# Fitting a β-sheet minibinder to the helices of a dockerin domain

A surface rich in alanine and serine poses a chemical problem: its short side chains offer a binder little to grip, and its hydroxyl groups are costly to bury without hydrogen-bond partners. The target here, a dockerin type I domain-containing protein from *Ruminococcus*, presented such a surface on its helices, interspersed with leucines and tyrosines.

Target sequence: MLGDVNNDGNINAVDASSVLAYYAMISTNKDGDFDENQKAAADVDHDGKINAVDASNILSYYAYVSTTKEEVVPMEQFMKKTA

The starting design was a 94-residue minibinder that laid its β-strands across those helices.

Starting sequence: SNYSFKEMPTGIKTKVKLKKKVSKKEAKDFLLEQFKKVGYDVKKKDVVVENVMIKKFKGNRYLTIILRDKKYNFYGLAFRMKSREIISLMRVLN

The two are predicted to dock like this:
Amino acid sequence: MLGDVNNDGNINAVDASSVLAYYAMISTNKDGDFDENQKAAADVDHDGKINAVDASNILSYYAYVSTTKEEVVPMEQFMKKTA
Amino acid sequence: SNYSFKEMPTGIKTKVKLKKKVSKKEAKDFLLEQFKKVGYDVKKKDVVVENVMIKKFKGNRYLTIILRDKKYNFYGLAFRMKSREIISLMRVLN
Repeated sequence: MLGDVNNDGNINAVDASSVLAYYAMISTNKDGDFDENQKAAADVDHDGKINAVDASNILSYYAYVSTTKEEVVPMEQFMKKTA
Repeated sequence: SNYSFKEMPTGIKTKVKLKKKVSKKEAKDFLLEQFKKVGYDVKKKDVVVENVMIKKFKGNRYLTIILRDKKYNFYGLAFRMKSREIISLMRVLN
């Protein structure tokens, strides 16, 4: 599930923190510890990079989910730009 | 992994009303003030703005701020601007 990096069925600050930890690893000459499923879940804007932009988008979605009174839109739809 | 994660208590409303546009300087000051309120004194000179974003969705504006220090520790905030509600205040320590 897009944004569910720790595969616990939720998209929240824990997922954003995992993305930031991974970004720190690859930015400091270490191999990151994500498998391919985690990489796919973390790259929420589909730009092929896993960085602070992805973490920001995950936190934005978490804020939406936490405060919306309507049925939650999936992360994939949340990430799409409106025409 | 050497990283530790901590999320501060959330759901706290603030009286701070931010403008529709938030500069990097304002974002840094706002996030650091929230950490100070929960007992963490992160010096402004020790961090840079890694990302600041306002996501608009269904009539709401969600402010997110990510700061980073030179050791790649991160300090993050998510804020619903309409209700002035802090949804997440978190840190990732390396």

All structures were computed, and every effect described reflects how a structure prediction rated the interface, with nothing measured. Each design was made from, and compared with, the best one so far, called the baseline.

## Strands 6 and 1, near target A13

The substitution M90V left the modelled interaction essentially unchanged. On binder strand 6, methionine had reached target A16 and L59, whereas the shorter valine only grazed A13 and S17. The binder also shifted, bringing its E7 against target A13 and into a hydrogen bond with target Y62, which may have offset the lost packing. M90 was retained.

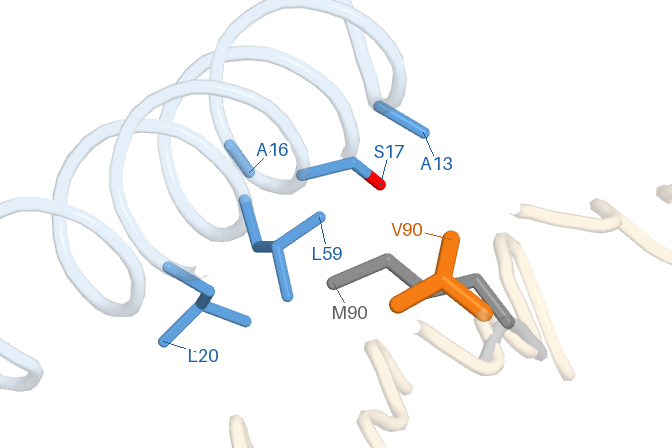
M90V, with the old side chain in gray, the new one in orange, and target A13, A16, S17, L20 and L59 in blue. Each close-up shows one of several predicted models, with close polar atoms joined by dashes; the text counts only contacts that most of the models share.

E7L, on strand 1, made no appreciable difference to predicted binding. The glutamate had only brushed target A13 and Y62, and the leucine made similarly marginal contact with target A52. A hydrophobic side chain apparently found little to cover here, and the baseline stood.

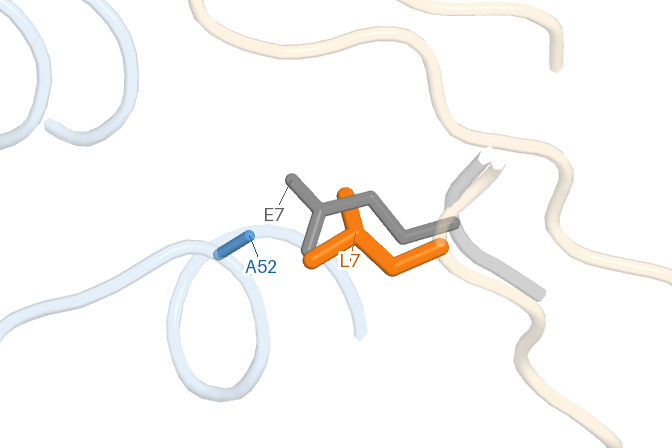
E7L beside target A52, with the old binder laid onto the new pose.

## The central strands, over target S56 to Y64

With Y62F on binder strand 4, the modelled interaction became stronger. The tyrosine had rested against target S60, A63 and Y64, and phenylalanine kept the latter two contacts. Removing the hydroxyl may have made the ring cheaper to bury against these largely nonpolar neighbours. This design became the baseline.

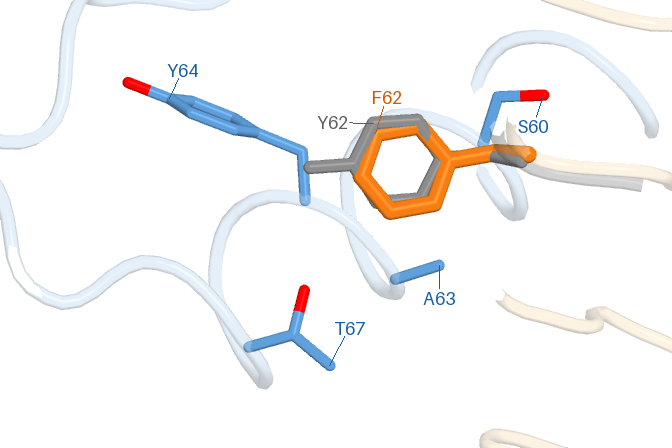
Binder Y62F with target S60, A63, Y64 and T67.

Combining T64H with L77M weakened the modelled interaction greatly. Binder T64, on strand 4, had fitted against target S56, L59 and S60, while L77, on strand 5, scarcely reached L59. The altered binder could not be placed reliably, so its contacts were unknown. Crowding by the histidine ring was plausible, but the two effects could not be separated. Both substitutions were dropped.

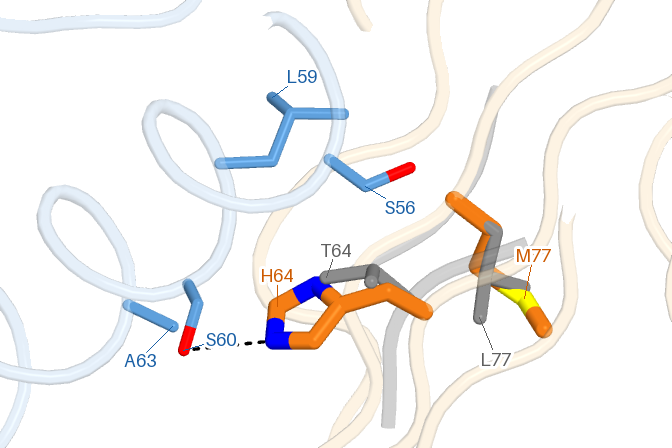
The T64H and L77M design, with target S56, L59, S60 and A63.

## The helix ends, near target T28 and T67

G11R strengthened the predicted interaction and was carried forward. Glycine, on strand 2, had made no consistent contact, whereas arginine formed a hydrogen bond to the backbone of target S66. Carbonyl groups near the end of a helix often lack partners, which could explain why a long hydrogen-bond donor suited this site.

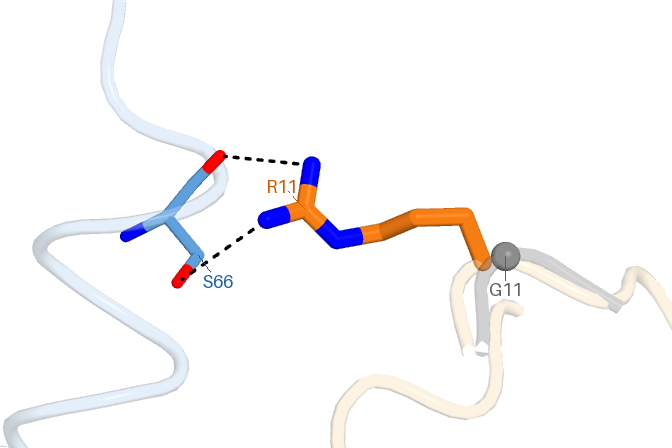
G11R with target S66.

The modelled interaction grew weaker with Y72V on strand 5. Tyrosine had spanned target A24, S27 and T28, but valine reached only A24. A broad ring can lie across several short side chains at once, and losing that coverage probably accounted for the decline. Y72 stayed.

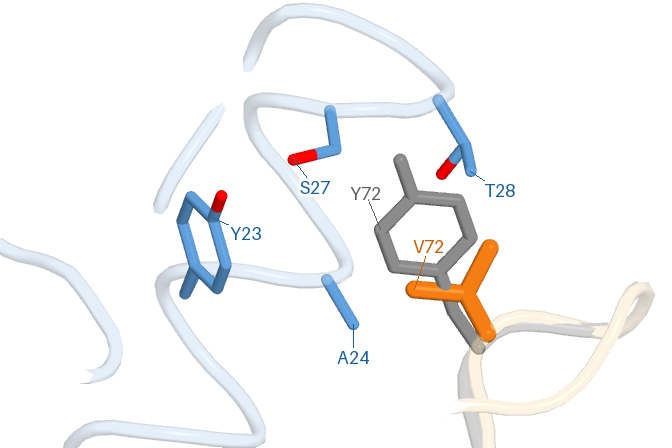
Y72V with target Y23, A24, S27 and T28.

Together, F62T and I87M left predicted binding about level. Binder T62 touched target S60 in place of A63 and Y64, while M87, on strand 6, kept target A63 and T67 but lost target Y62. Binder R80 meanwhile gained a hydrogen bond to target T67. Gains and losses may have cancelled, and neither substitution was adopted.

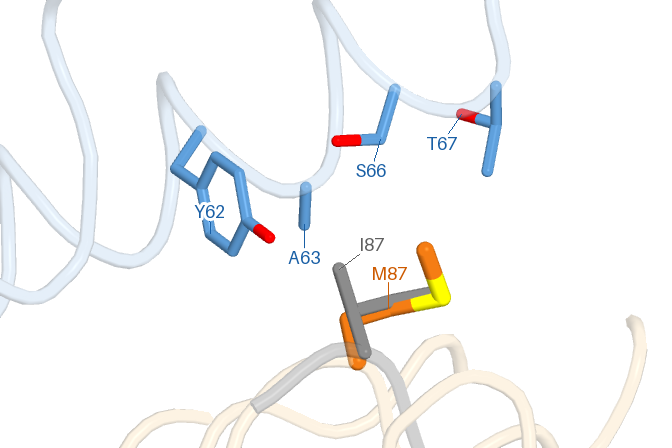
I87M, from the design also carrying F62T, with target Y62, A63, S66 and T67.

R80S, on strand 5, made the modelled interaction stronger and joined the baseline. Arginine had lain against target T67, which serine hardly reached, and binder F62 now picked up contact with target S60. Removing a long, charged side chain may have let the neighbouring ring settle more closely, or reduced the cost of displacing water.

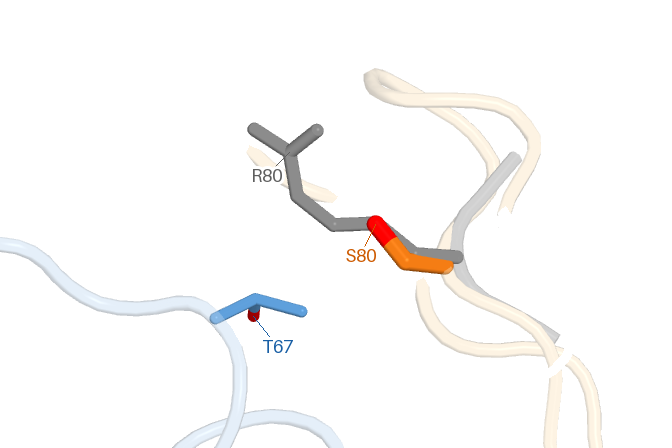
R80S with target T67.

## Positions 62, 90 and 11, across the sheet

Restoring tyrosine through F62Y produced a much weaker modelled interaction. Phenylalanine had covered target S60, A63 and Y64, but the tyrosine appeared on a different helix, against A24 and M25 and hydrogen-bonded to T28. Binder R11 lost its bond to target S66, and binder K55 left target S60, suggesting a rearranged complex. Since tyrosine had occupied the original site in the starting design, its effect seemed to depend on the intervening substitutions. F62 was kept.

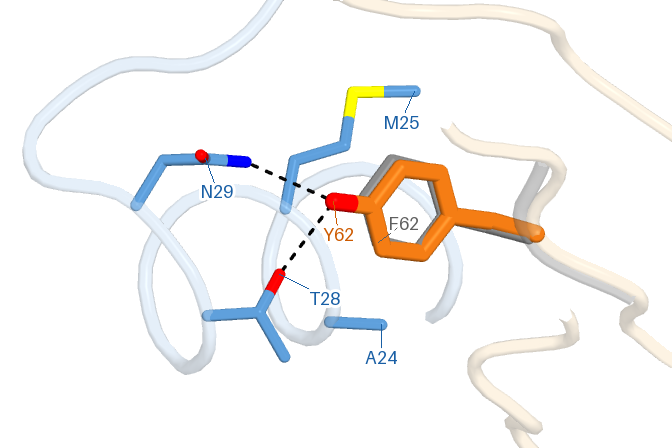
Binder F62Y with target A24, M25, T28 and N29, the old binder laid onto the new pose.

Predicted binding weakened with M90L. In this baseline the methionine contacted target A16 and S17, whereas leucine met A13 and L59. Neither branched replacement had improved on methionine, whose flexible chain may have fitted more easily between the helices. The contacts did not explain why valine had been tolerated earlier, and M90 remained.

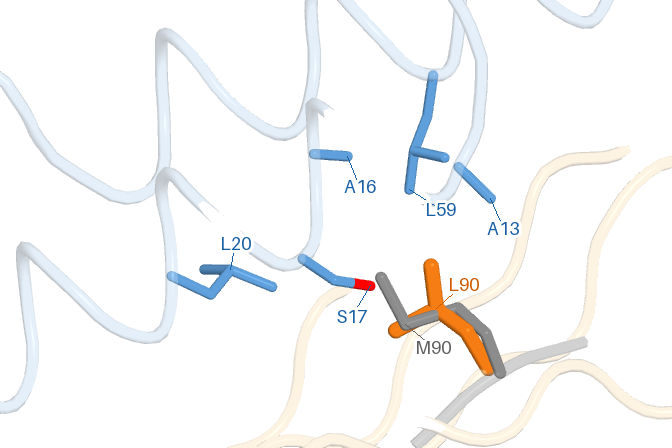
M90L with target A13, A16, S17, L20 and L59.

R11Q sharply weakened the modelled interaction and was discarded. The hydrogen bond to the target S66 backbone disappeared, and glutamine found no lasting partner. Binder I87 gained contact with S66, but binder E50 lost target A52. Glutamine can also donate hydrogen bonds, so this result, alongside that for glycine, suggested that arginine's reach or charge mattered.

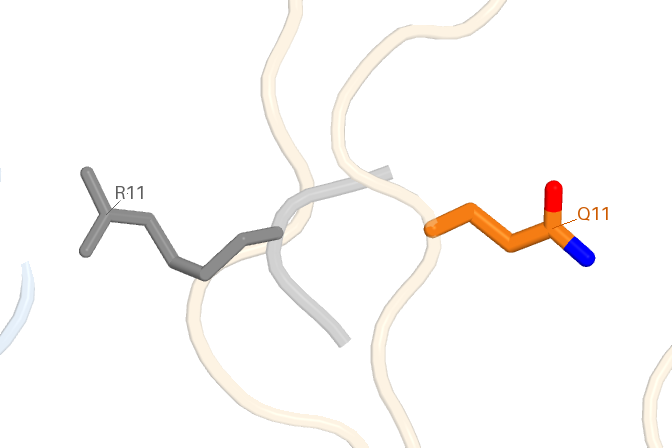
R11Q, with the old binder laid onto the new pose and no target residue near enough to draw.

## The amino terminus and strand 5

A design carrying F5K and Y72F had a far weaker predicted interaction. Binder F5, on strand 1, had covered target A13, V14 and S17, while lysine held no stable contact. F72 preserved the tyrosine's contacts with target A24, S27 and T28. Elsewhere, binder V92 gained target A21 and binder E50 lost target Y23. Exchanging a ring for a charge over a largely nonpolar patch seemed the likelier cause, although neither substitution was tested alone. Neither was kept.

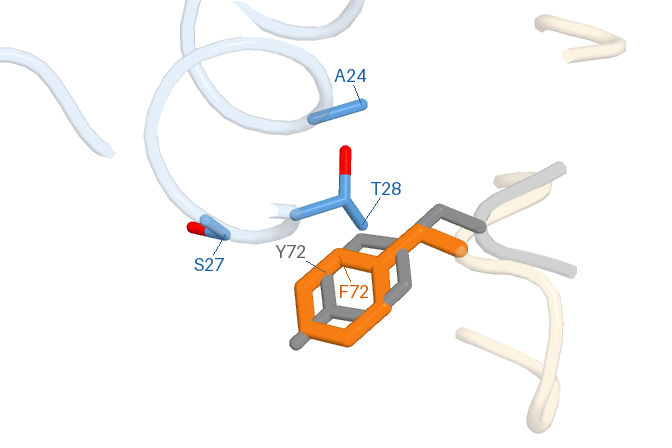
Y72F, from the design also carrying F5K, with target A24, S27 and T28.

The modelled interaction held steady with Y3F, in the binder's amino-terminal loop. Tyrosine had touched target A21, and phenylalanine extended that contact to A24 and M25. The wider nonpolar footprint brought no evident benefit, so the baseline retained Y3.

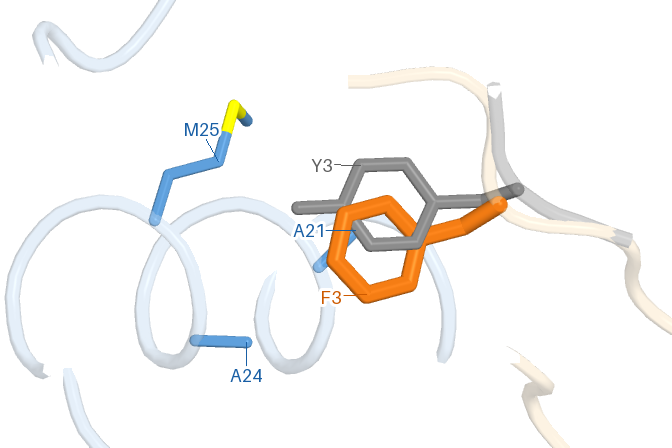
Y3F with target A21, A24 and M25.

Pairing Y3L with A78V left predicted binding much weaker. Leucine gave up the contact with target A21, while valine, on strand 5, added target A63 to alanine's contact with L59. Binder T64 exchanged packing against target S60 for a hydrogen bond, and binder V92 reached target A21. Either the missing ring or extra bulk in the centre could have been responsible, and the pair was set aside.

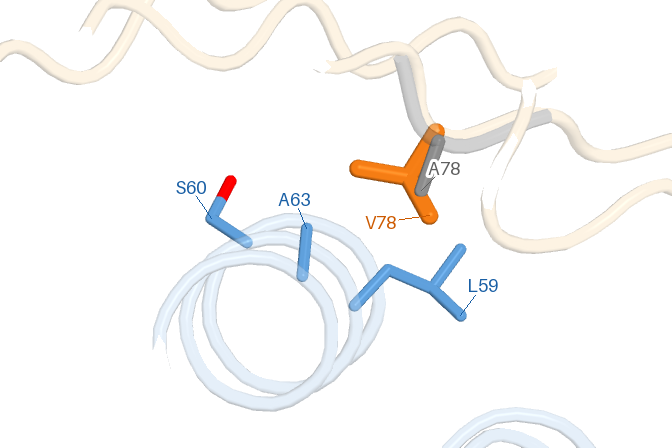
A78V, from the design also carrying Y3L, with target L59, S60 and A63.

F74W and A78L, both on strand 5, severely weakened the modelled interaction. Binder F74 had nestled against target L20 and Y23, and A78 against target L59. No dependable arrangement emerged for the new complex. Both substitutions added volume where the surfaces already met, so overpacking was a reasonable guess, though neither could be singled out. The baseline was unchanged.

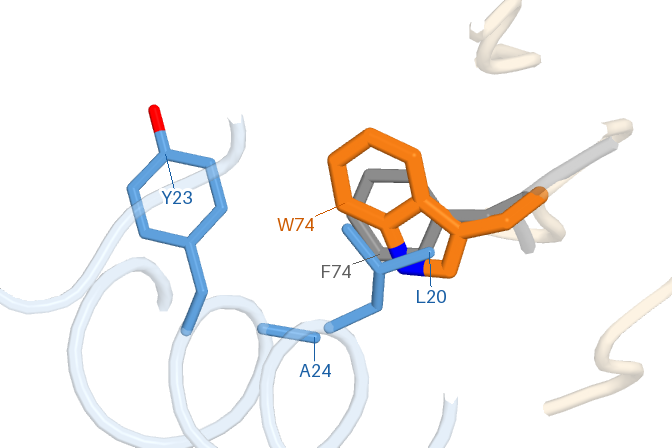
F74W, from the design also carrying A78L, with target L20, Y23 and A24.

## Strands 3 and 4 and their connecting loop

The charge reversal K58E gave a stronger modelled interaction and was adopted. In this binder loop, lysine had formed a salt bridge with target E70, and glutamate instead placed two negative charges close together. That local change did not explain the gain. Nearby, however, binder K55 traded its hydrogen bond to the target F78 backbone for bonds to N57 and to the side chain and backbone of T82, while binder F62 lost target S60. Exposed salt bridges often contribute little, and the new bonds may have outweighed the losses.

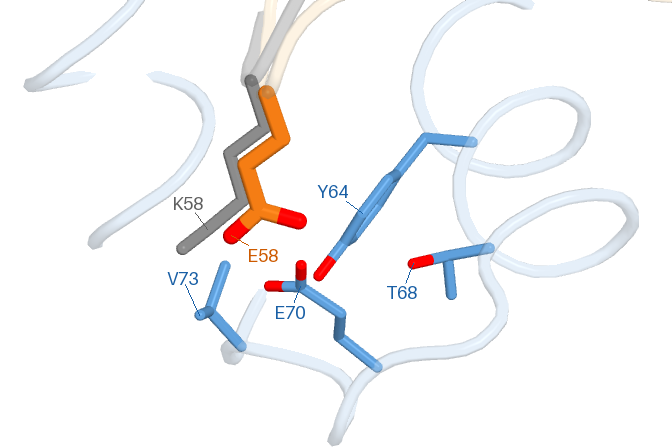
K58E with target Y64, T68, E70 and V73.

Introducing E7N and N51Q together strengthened predicted binding, and both entered the baseline. Binder N7 stayed peripheral, skimming target A13 but no longer target Y62. On strand 3, binder N51 had hydrogen-bonded to target S56, whereas the longer glutamine lay against V53. Binder M90 gained target A16, while binder K55 and V92 lost their packing against target F78 and L20, respectively. These mixed changes did not reveal which substitution helped.

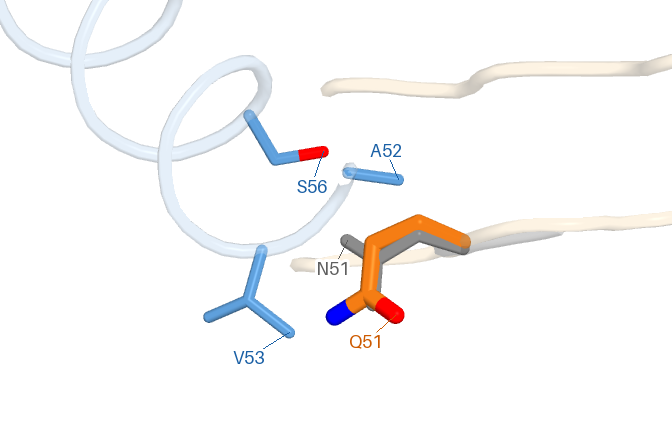
N51Q, from the design also carrying E7N, with target A52, V53 and S56.

With T64L on strand 4, the modelled interaction became far weaker. Leucine touched the same target residues as threonine: S56, L59 and S60. The losses lay elsewhere, as binder Y3 gave up target S17 and a hydrogen bond to S18, and binder Q51 left target V53. A larger central side chain may have levered the sheet away, an interpretation consistent with the earlier design containing T64H. Threonine was retained.

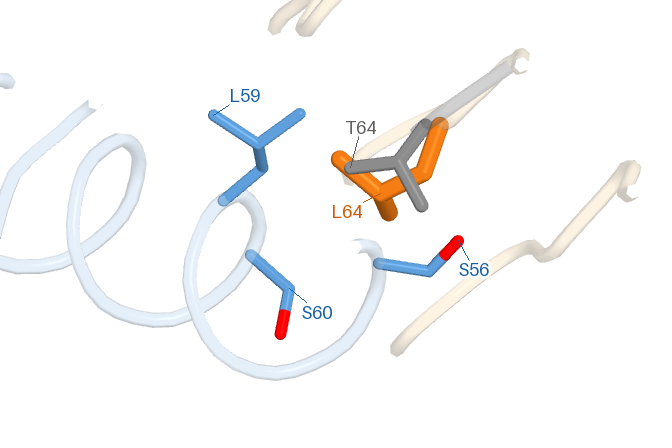
T64L with target S56, L59 and S60.

## The whole interface

The best design combined E7N, G11R, N51Q, K58E, Y62F and R80S. Its interface was predicted with confidence, and its modelled interaction was far stronger than that of the starting design.

Final sequence: SNYSFKNMPTRIKTKVKLKKKVSKKEAKDFLLEQFKKVGYDVKKKDVVVEQVMIKKFEGNRFLTIILRDKKYNFYGLAFSMKSREIISLMRVLN

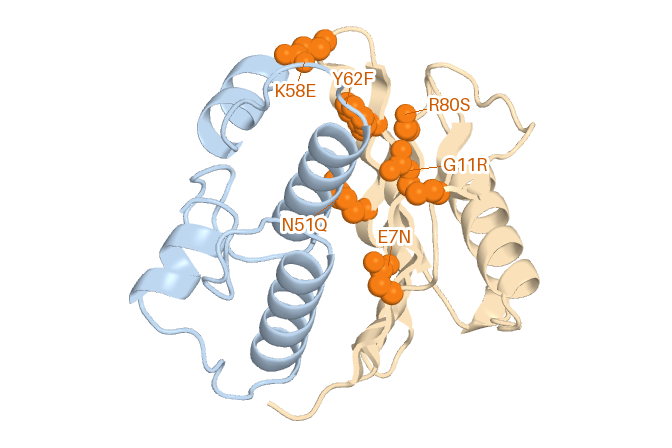
The final complex, with the target in pale blue, the binder in pale orange, and side chains that differ from the start as orange spheres.

The predictions favored compact residues at the centre and broad rings around them. Binder T64 and A78 sat over target L59, with flexible M90 alongside. Aromatic binder residues covered the surrounding helices: F5 at target A13 and V14, F62 at A63 and Y64, Y72 at A24, S27 and T28, and F74 at L20 and Y23. Either tyrosine or phenylalanine served at binder position 3. The evidence for F5, F74 and A78 was less direct, since they were changed only in pairs.

At the edges, the predictions favored arginine at binder position 11 to reach the target S66 backbone, a small serine at 80, and glutamate at 58, with K55 hydrogen-bonding to target N57 and T82. Binder N7 and Q51 were favored as a pair. The changes to avoid, on this computed evidence, were added bulk at the centre, replacement of R11 by a shorter neutral residue, leucine at 90, loss of the ring at 72, and a hydroxyl on the ring at 62.